The target is a DUF4286 family protein from unclassified Flavobacteriales.

Target sequence: MIIYNITANVDLEIVEDWLLWMKEKHIPKVLETKLFVSATINRIISNSDSGSTYAIAYKSKSLADLQKYETLFATDLRNEYNLKYSNSAPTFRTIMEIEKEF

Starting minibinder sequence: SEFLREAAEELVNAEFVDENGNPVKYLFIIDEDPSGNFYKLEAQRFDKGVNVEVSKTVPKSEVKTAEDVLRIFAELREEARRELEEKLRRR

Co-folded model of the target and the binder:
Amino acid sequence: MIIYNITANVDLEIVEDWLLWMKEKHIPKVLETKLFVSATINRIISNSDSGSTYAIAYKSKSLADLQKYETLFATDLRNEYNLKYSNSAPTFRTIMEIEKEF
Amino acid sequence: SEFLREAAEELVNAEFVDENGNPVKYLFIIDEDPSGNFYKLEAQRFDKGVNVEVSKTVPKSEVKTAEDVLRIFAELREEARRELEEKLRRR
């Protein structure tokens, strides 16, 4: 199992609109690819005054499924995100392998 | 782009091995910069519980065919191989 984690640092001014769009439009589009079994959107609890940080953790069955996502869908979905939010909610990607689920 | 999709499909179906014939896992990422003038090609190599990431940013004018893309990823695969071997040596 692979965790494809996207961390976003979201300007406070746009957090409500960003959350609505992420929950209702963007994350559902990613899940519609059928290459992820689940997703969570998580607020990182911190003392930052300049923005709010969220982690979207997409769970994939395998590195092969993640490769298919990156190959077939990711460019268009990232471009859609970046058109709206590249400046106000910049992101970075972290790829993790689940060593064990307890 | 059609040639990006063609290259991507070849990468999805490809199987890679090390010098000993052991399977090697890669993840290939094709991205565009915000200006729309460049591709960013990234390769990650995974072996023995470690990984490395290598990338190259190229003008779109220099990348016109699937063969161009596959050539760059072949260079990135070799670069990733060297970096992962160095990382394992230090472990």

The structures and binding effects given here may be plausible, but all are computed rather than measured.

## Trial 1: F28L/D31W

F28L/D31W, applied to the starting design, yields a looser predicted binder. In the binder's first strand, Phe28 packs against target Gln67 and forms a backbone hydrogen bond with it, while Asp31 makes a salt bridge to target Arg78. The variant has no reliable pose. Tryptophan cannot replace the charge pair, a likely cost, though either swap could be responsible. The starting sequence remains the working design.

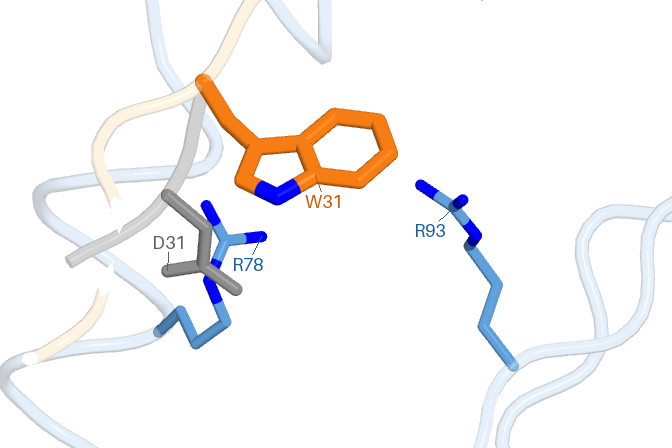
D31W near target Arg78 and Arg93, with the old side chain gray, the new one orange and target residues blue. Dashes in these pictures mark polar contacts in a single prediction; the text counts only contacts that most of the models share.

## Trial 2: L27G/I29V

If L27G/I29V goes ahead, the working design is expected to remain by far the better binder. On the first strand, binder Leu27 rests against target Leu66, Gln67 and Ile95, and binder Ile29 against target Glu70 and Arg93. Both swaps remove nonpolar surface, and glycine may also loosen the strand. The variant cannot be placed with confidence and is dropped.

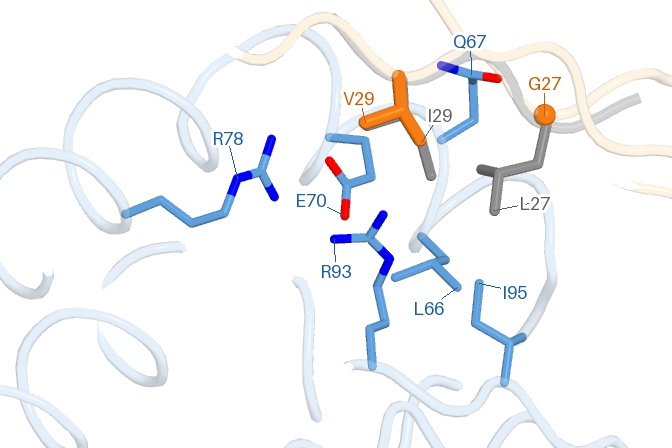
L27G/I29V laid onto the earlier design's pose, with target Leu66, Gln67, Glu70, Arg78, Arg93 and Ile95.

## Trial 3: I29Q

In our computational screen, I29Q is predicted to weaken binding. The branched hydrocarbon of binder Ile29 probably suits the aliphatic stems of target Glu70 and Arg93 better than a flexible, polar amide does. No dependable pose emerges to confirm this, and isoleucine stays.

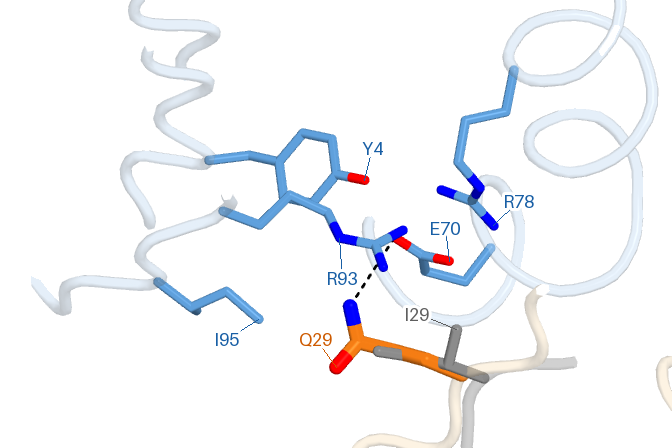
I29Q among target Tyr4, Glu70, Arg78, Arg93 and Ile95.

## Trial 4: F28S/D31T

F28S/D31T gives a binder modelled as looser than the working design. Small polar side chains replace the ring on target Gln67 and the carboxylate on target Arg78, and the binding mode becomes uncertain. As in trial 1, ring and charge go together, so their contributions cannot be separated. Neither swap is kept.

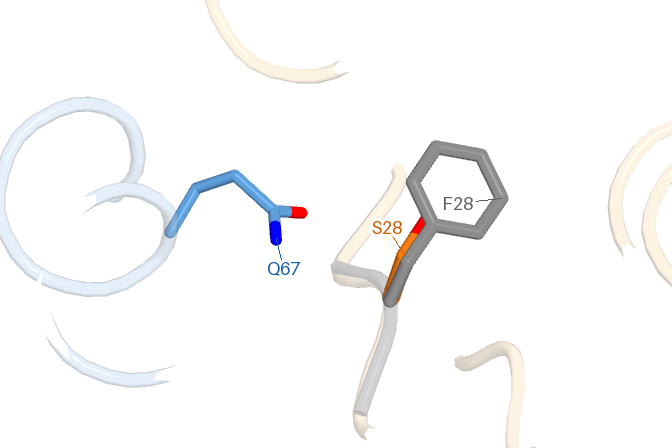
F28S beside target Gln67.

## Trial 5: I29L/E42D

If I29L/E42D is made, the working design is predicted to stay the better binder. Both binder positions meet target Arg93: Ile29 through packing, and Glu42, on the second strand, through a salt bridge. The swaps preserve chemical character but alter branching and reach, so geometry may matter here. The variant lacks a trustworthy pose and is set aside.

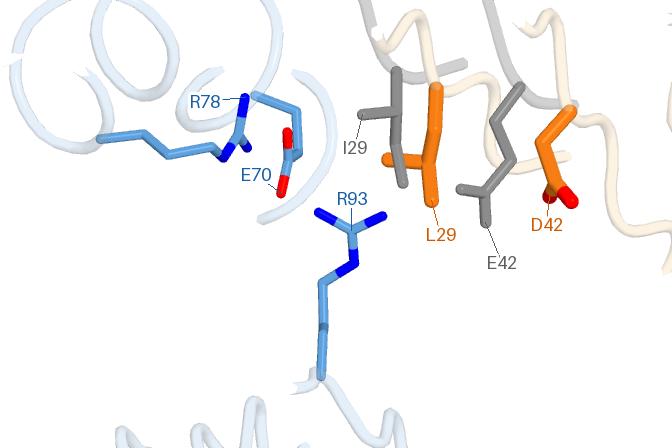
I29L/E42D with target Glu70, Arg78 and Arg93.

## Trial 6: F16Y/E32L

In the screen, F16Y/E32L is predicted to strengthen binding greatly. Binder loop position 16 has no steady target contact before or after. In the first strand, binder Glu32 packs against target Thr75, which Leu32 only grazes. Elsewhere, binder Ala8 and Leu11 gain packing with target Leu72 and Gln67 respectively, and binder Lys25 gains a salt bridge to target Glu97, while binder Phe46 leaves target Leu63.

The contacts at the swapped sites do not explain the gain, which may come from a shift in how the binder sits. Both swaps enter the working design.

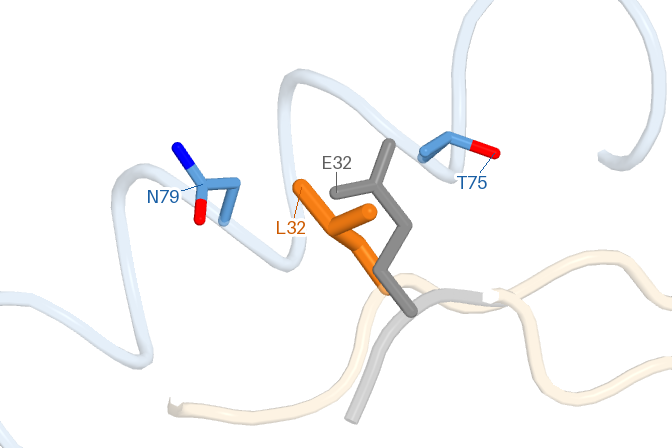
E32L near target Thr75 and Asn79.

## Trial 7: Y26Q/L27Q

Y26Q/L27Q, applied to the new working design, yields a much looser predicted binder. Binder Tyr26 only brushes target Leu63 and Gln67, but its strand neighbor Leu27 nestles among target Leu63, Leu66, Gln67, Glu70 and Ile95. An amide probably suits that largely nonpolar patch poorly, though the pose is unresolved and the tyrosine may matter too. Both swaps are dropped.

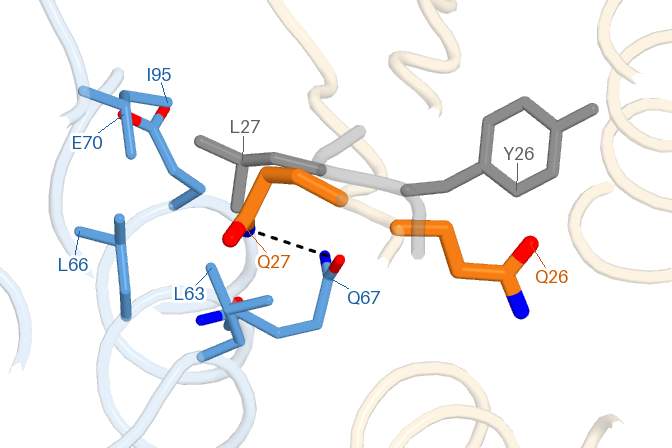
Y26Q/L27Q with target Leu63, Leu66, Gln67, Glu70 and Ile95.

## Trial 8: L27G

If L27G goes ahead alone, the working design is expected to bind far better than the variant. Glycine leaves nothing to cover the patch around target Leu66 and Ile95, and no convincing pose is found. This isolates binder Leu27 as important, probably for packing and perhaps for strand stability. Leucine stays.

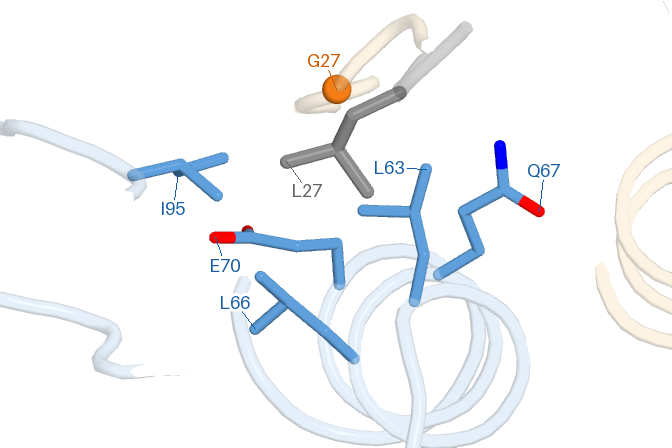
L27G with target Leu63, Leu66, Gln67, Glu70 and Ile95.

## Trial 9: V12A

Our screen predicts that V12A strengthens binding. In the binder's first helix, Val12 lies against target Gln67 and Lys68. Alanine keeps both contacts and adds target Ala64, while binder Glu9 gains a salt bridge to target Lys68. The smaller side chain plausibly lets the helix settle closer. V12A joins the working design.

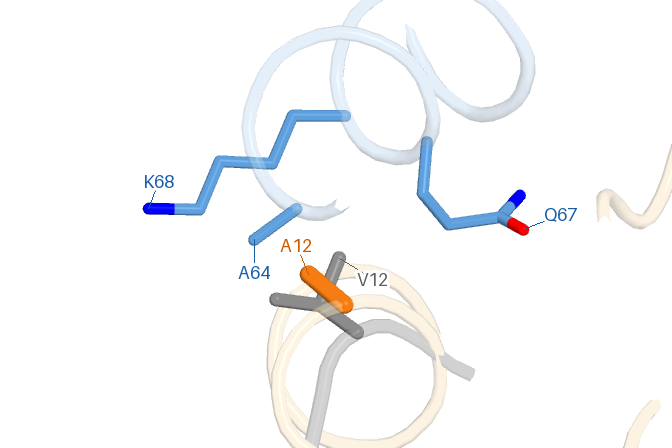
V12A facing target Ala64, Gln67 and Lys68.

## Trial 10: D31F/F46Y

D31F/F46Y yields a binder computed to be much looser. Binder position 31 trades its salt bridge with target Arg78 for packing against target Thr75, Arg78 and Asn79, and binder loop residue 46 moves from target Leu63 to Ile95. Binder Ile30 also gains packing with target Thr71, and binder Leu32 a backbone hydrogen bond to target Thr75. The added contacts may not repay the lost charge pair, although the tyrosine could share the blame. Neither swap is kept.

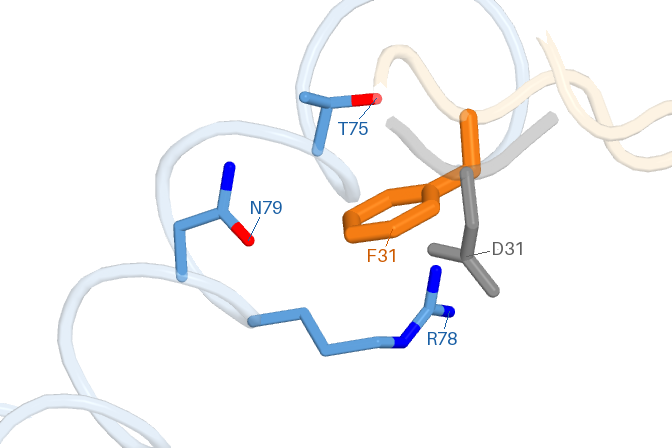
D31F with target Thr75, Arg78 and Asn79.

## Trial 11: R5E/P34L

If R5E/P34L goes ahead, the working design is predicted to be outperformed. Binder helix position 5 touches target Leu72 as either arginine or glutamate. In the loop after the first strand, binder Pro34 has no lasting contact, whereas Leu34 reaches target Asn82. That extension of the interface may explain the gain, but the charge reversal could also contribute. Both swaps are carried forward.

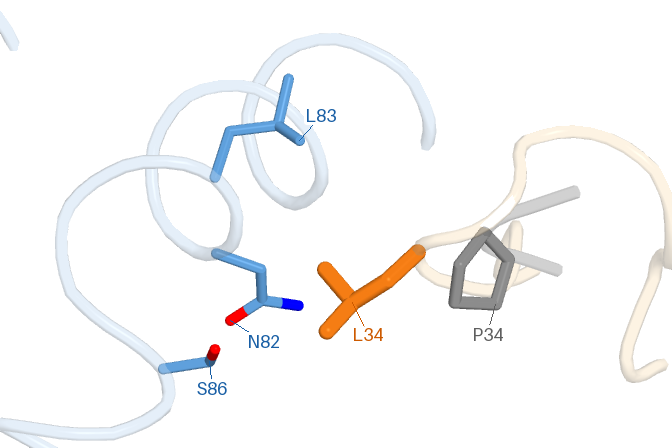
P34L near target Asn82, Leu83 and Ser86.

## Trial 12: E9D/L34F

In the screen, E9D/L34F is predicted to weaken binding. Binder Asp9, shorter than glutamate by a methylene, loses the salt bridge and scarcely reaches target Lys68. Binder Phe34 only skims target Asn82 and Ser86, where leucine sits against Asn82. Either reach or shape could account for the result, and the working design stands.

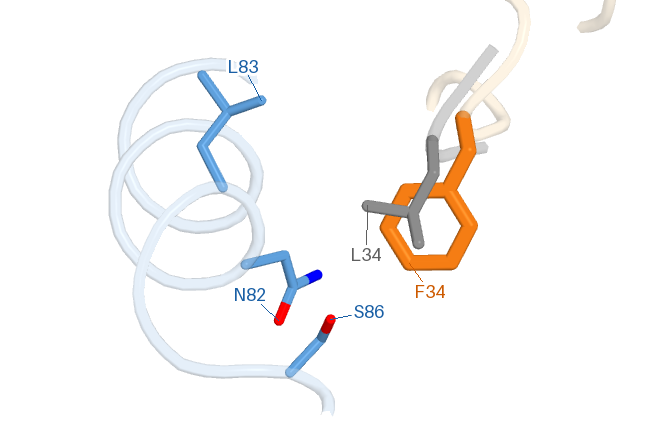
L34F near target Asn82, Leu83 and Ser86.

## Trial 13: E5F/I30W

E5F/I30W, applied to the working design, gives a much looser predicted binder. Binder Phe5 still meets target Leu72, and binder Trp30 retains the strand's backbone hydrogen bonds to target Thr75 and Arg78. The losses lie elsewhere: binder Leu34 leaves target Asn82, and binder Phe46 leaves target Leu63. The added bulk may shift the binder's seating. Both swaps are discarded.

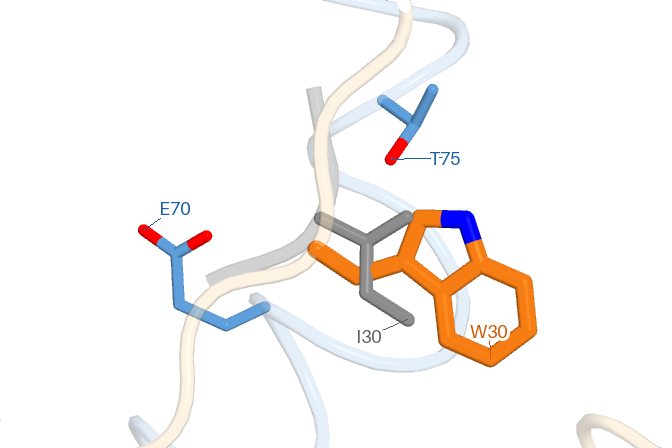
I30W beside target Glu70 and Thr75.

## Trial 14: L27M/F46Y

If L27M/F46Y is made, the working design is expected to remain much the better binder. Binder Met27 keeps leucine's partners and adds target Leu63, while binder Tyr46 gives up that same Leu63 for a glancing contact with target Ile95. Methionine's flexibility or tyrosine's hydroxyl may be costly. F46Y also features in trial 10's large loss, but neither trial isolates it. The pair is dropped.

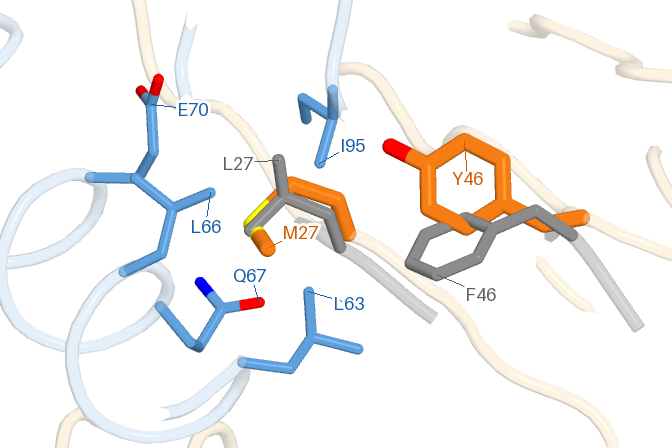
L27M/F46Y with target Leu63, Leu66, Gln67, Glu70 and Ile95.

## Trial 15: L11Y/K25H

Our screen predicts that L11Y/K25H weakens binding sharply. Binder Leu11 packs against target Gln67, whereas tyrosine only brushes it and target Thr71. Binder His25 stays on target Leu63 but, shorter and mostly neutral, loses the salt bridge to target Glu97. Binder Ala8, Glu9 and Ala12 also lose target Leu72, Lys68 and Ala64 respectively, suggesting a displaced helix. Neither swap is adopted.

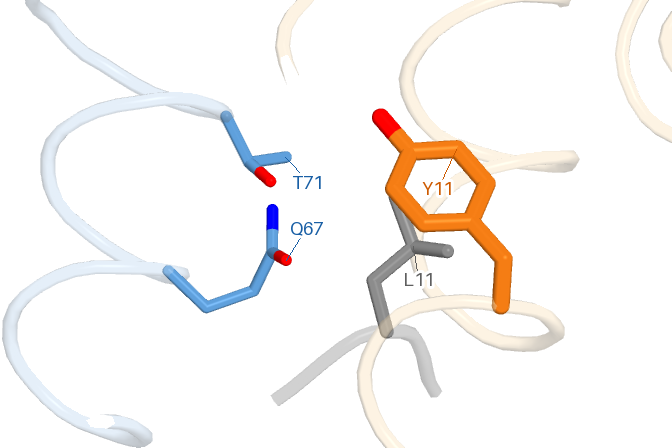
L11Y beside target Gln67 and Thr71.

## Trial 16: A12V/L32F

A12V/L32F yields a binder modelled as far looser. Binder Val12 meets target Gln67 and Thr71 but gives up Ala64 and Lys68. Binder Glu5 and Ala8 leave target Leu72, and binder Glu9 loses its salt bridge. Binder Phe32 sits more fully on target Thr75 than leucine does. The helix losses fit trial 9's preference for alanine, though phenylalanine may contribute. The working design is unchanged.

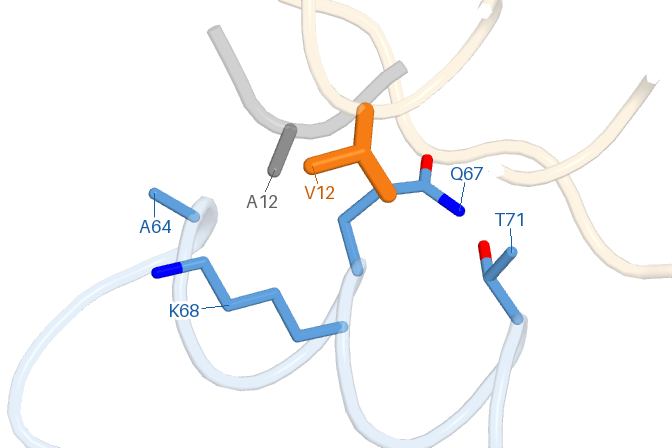
A12V with target Ala64, Gln67, Lys68 and Thr71.

## Trial 17: A12L/Y26F

If A12L/Y26F goes ahead, the working design is predicted to stay far ahead as a binder. Binder position 26 grazes target Leu63 and Gln67 with either ring. Binder Leu12 keeps target Gln67 and Lys68 but loses Ala64, while binder Glu9 loses its salt bridge and binder Leu11 its packing. Bulk at position 12 again seems to hold the helix away. Both swaps are set aside.

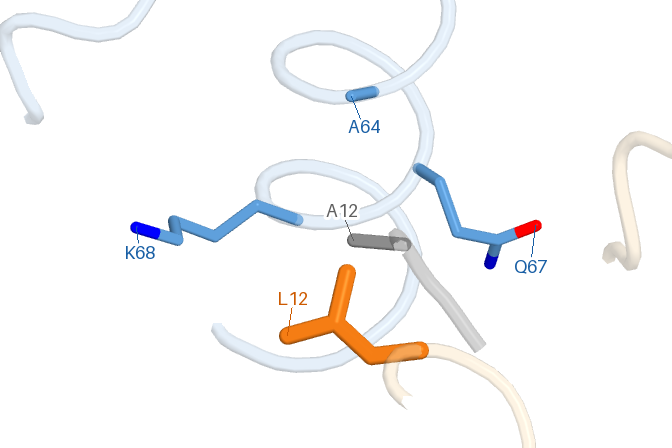
A12L facing target Ala64, Gln67 and Lys68.

## Trial 18: A7S/L11Y

In the screen, A7S/L11Y is predicted to weaken binding greatly. Binder Ser7 loses alanine's faint touch on target Thr71, and binder Tyr11 only skims target Gln67 and Thr71. The helix loses its packing on target Leu72 and its salt bridge to target Lys68, although binder Leu27 gains target Leu63 and binder Phe46 gains target Ile95. The resemblance to trial 15 points toward the tyrosine without proving it. Neither swap is kept.

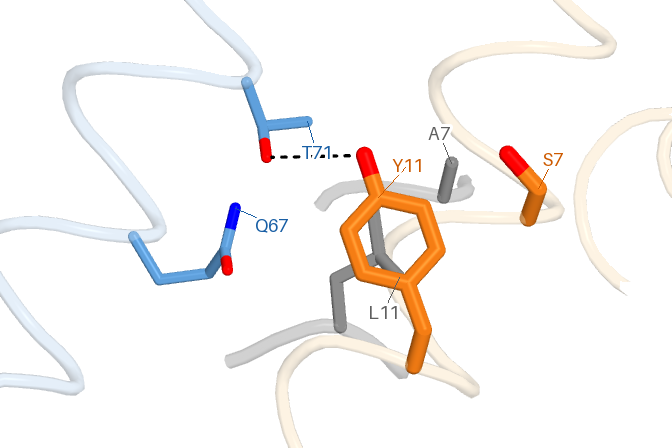
A7S/L11Y with target Gln67 and Thr71.

## The final design

The best design is that of trial 11. It carries R5E/V12A/F16Y/E32L/P34L, has a confidently modelled interface and is predicted to bind far better than the start.

Final sequence: SEFLEEAAEELANAEYVDENGNPVKYLFIIDLDLSGNFYKLEAQRFDKGVNVEVSKTVPKSEVKTAEDVLRIFAELREEARRELEEKLRRR

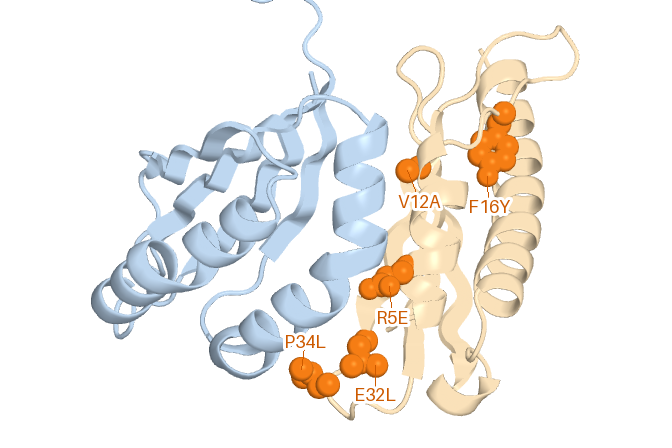
The final complex, with the target pale blue, the binder pale orange and side chains that differ from the start as orange spheres.

## What the target wants

The predictions favor a binder that lays a strand and a helix along the target's helical face. The strand needs nonpolar Leu27 on the patch around target Leu66 and Ile95, and Ile29 against target Glu70 and Arg93; single swaps support both. Binder Phe28 supplies a backbone hydrogen bond to target Gln67, and binder Ile30 does the same with target Thr75 and Arg78. On the binder's helix, the favored face is compact: small Ala12 by target Ala64, Ala8 against target Thr71 and Leu72, and Leu11 on target Gln67.

Around this core, the favored design pairs binder Glu9, Lys25 and Asp31 with the opposite charges of target Lys68, Glu97 and Arg78. In the binder's loops, Leu34 covers target Asn82 and Phe46 covers target Leu63. F16Y/E32L is favored as a pair, despite little direct contact.

The predictions argue against glycine at binder position 27, glutamine at 29 and added bulk at 12. On the less certain evidence of paired swaps, they also disfavor shortening or neutralizing the salt-bridging side chains, aromatic rings at 11, 30 or 31, and tyrosine at 46. Extra contacts alone do not assure tighter predicted binding.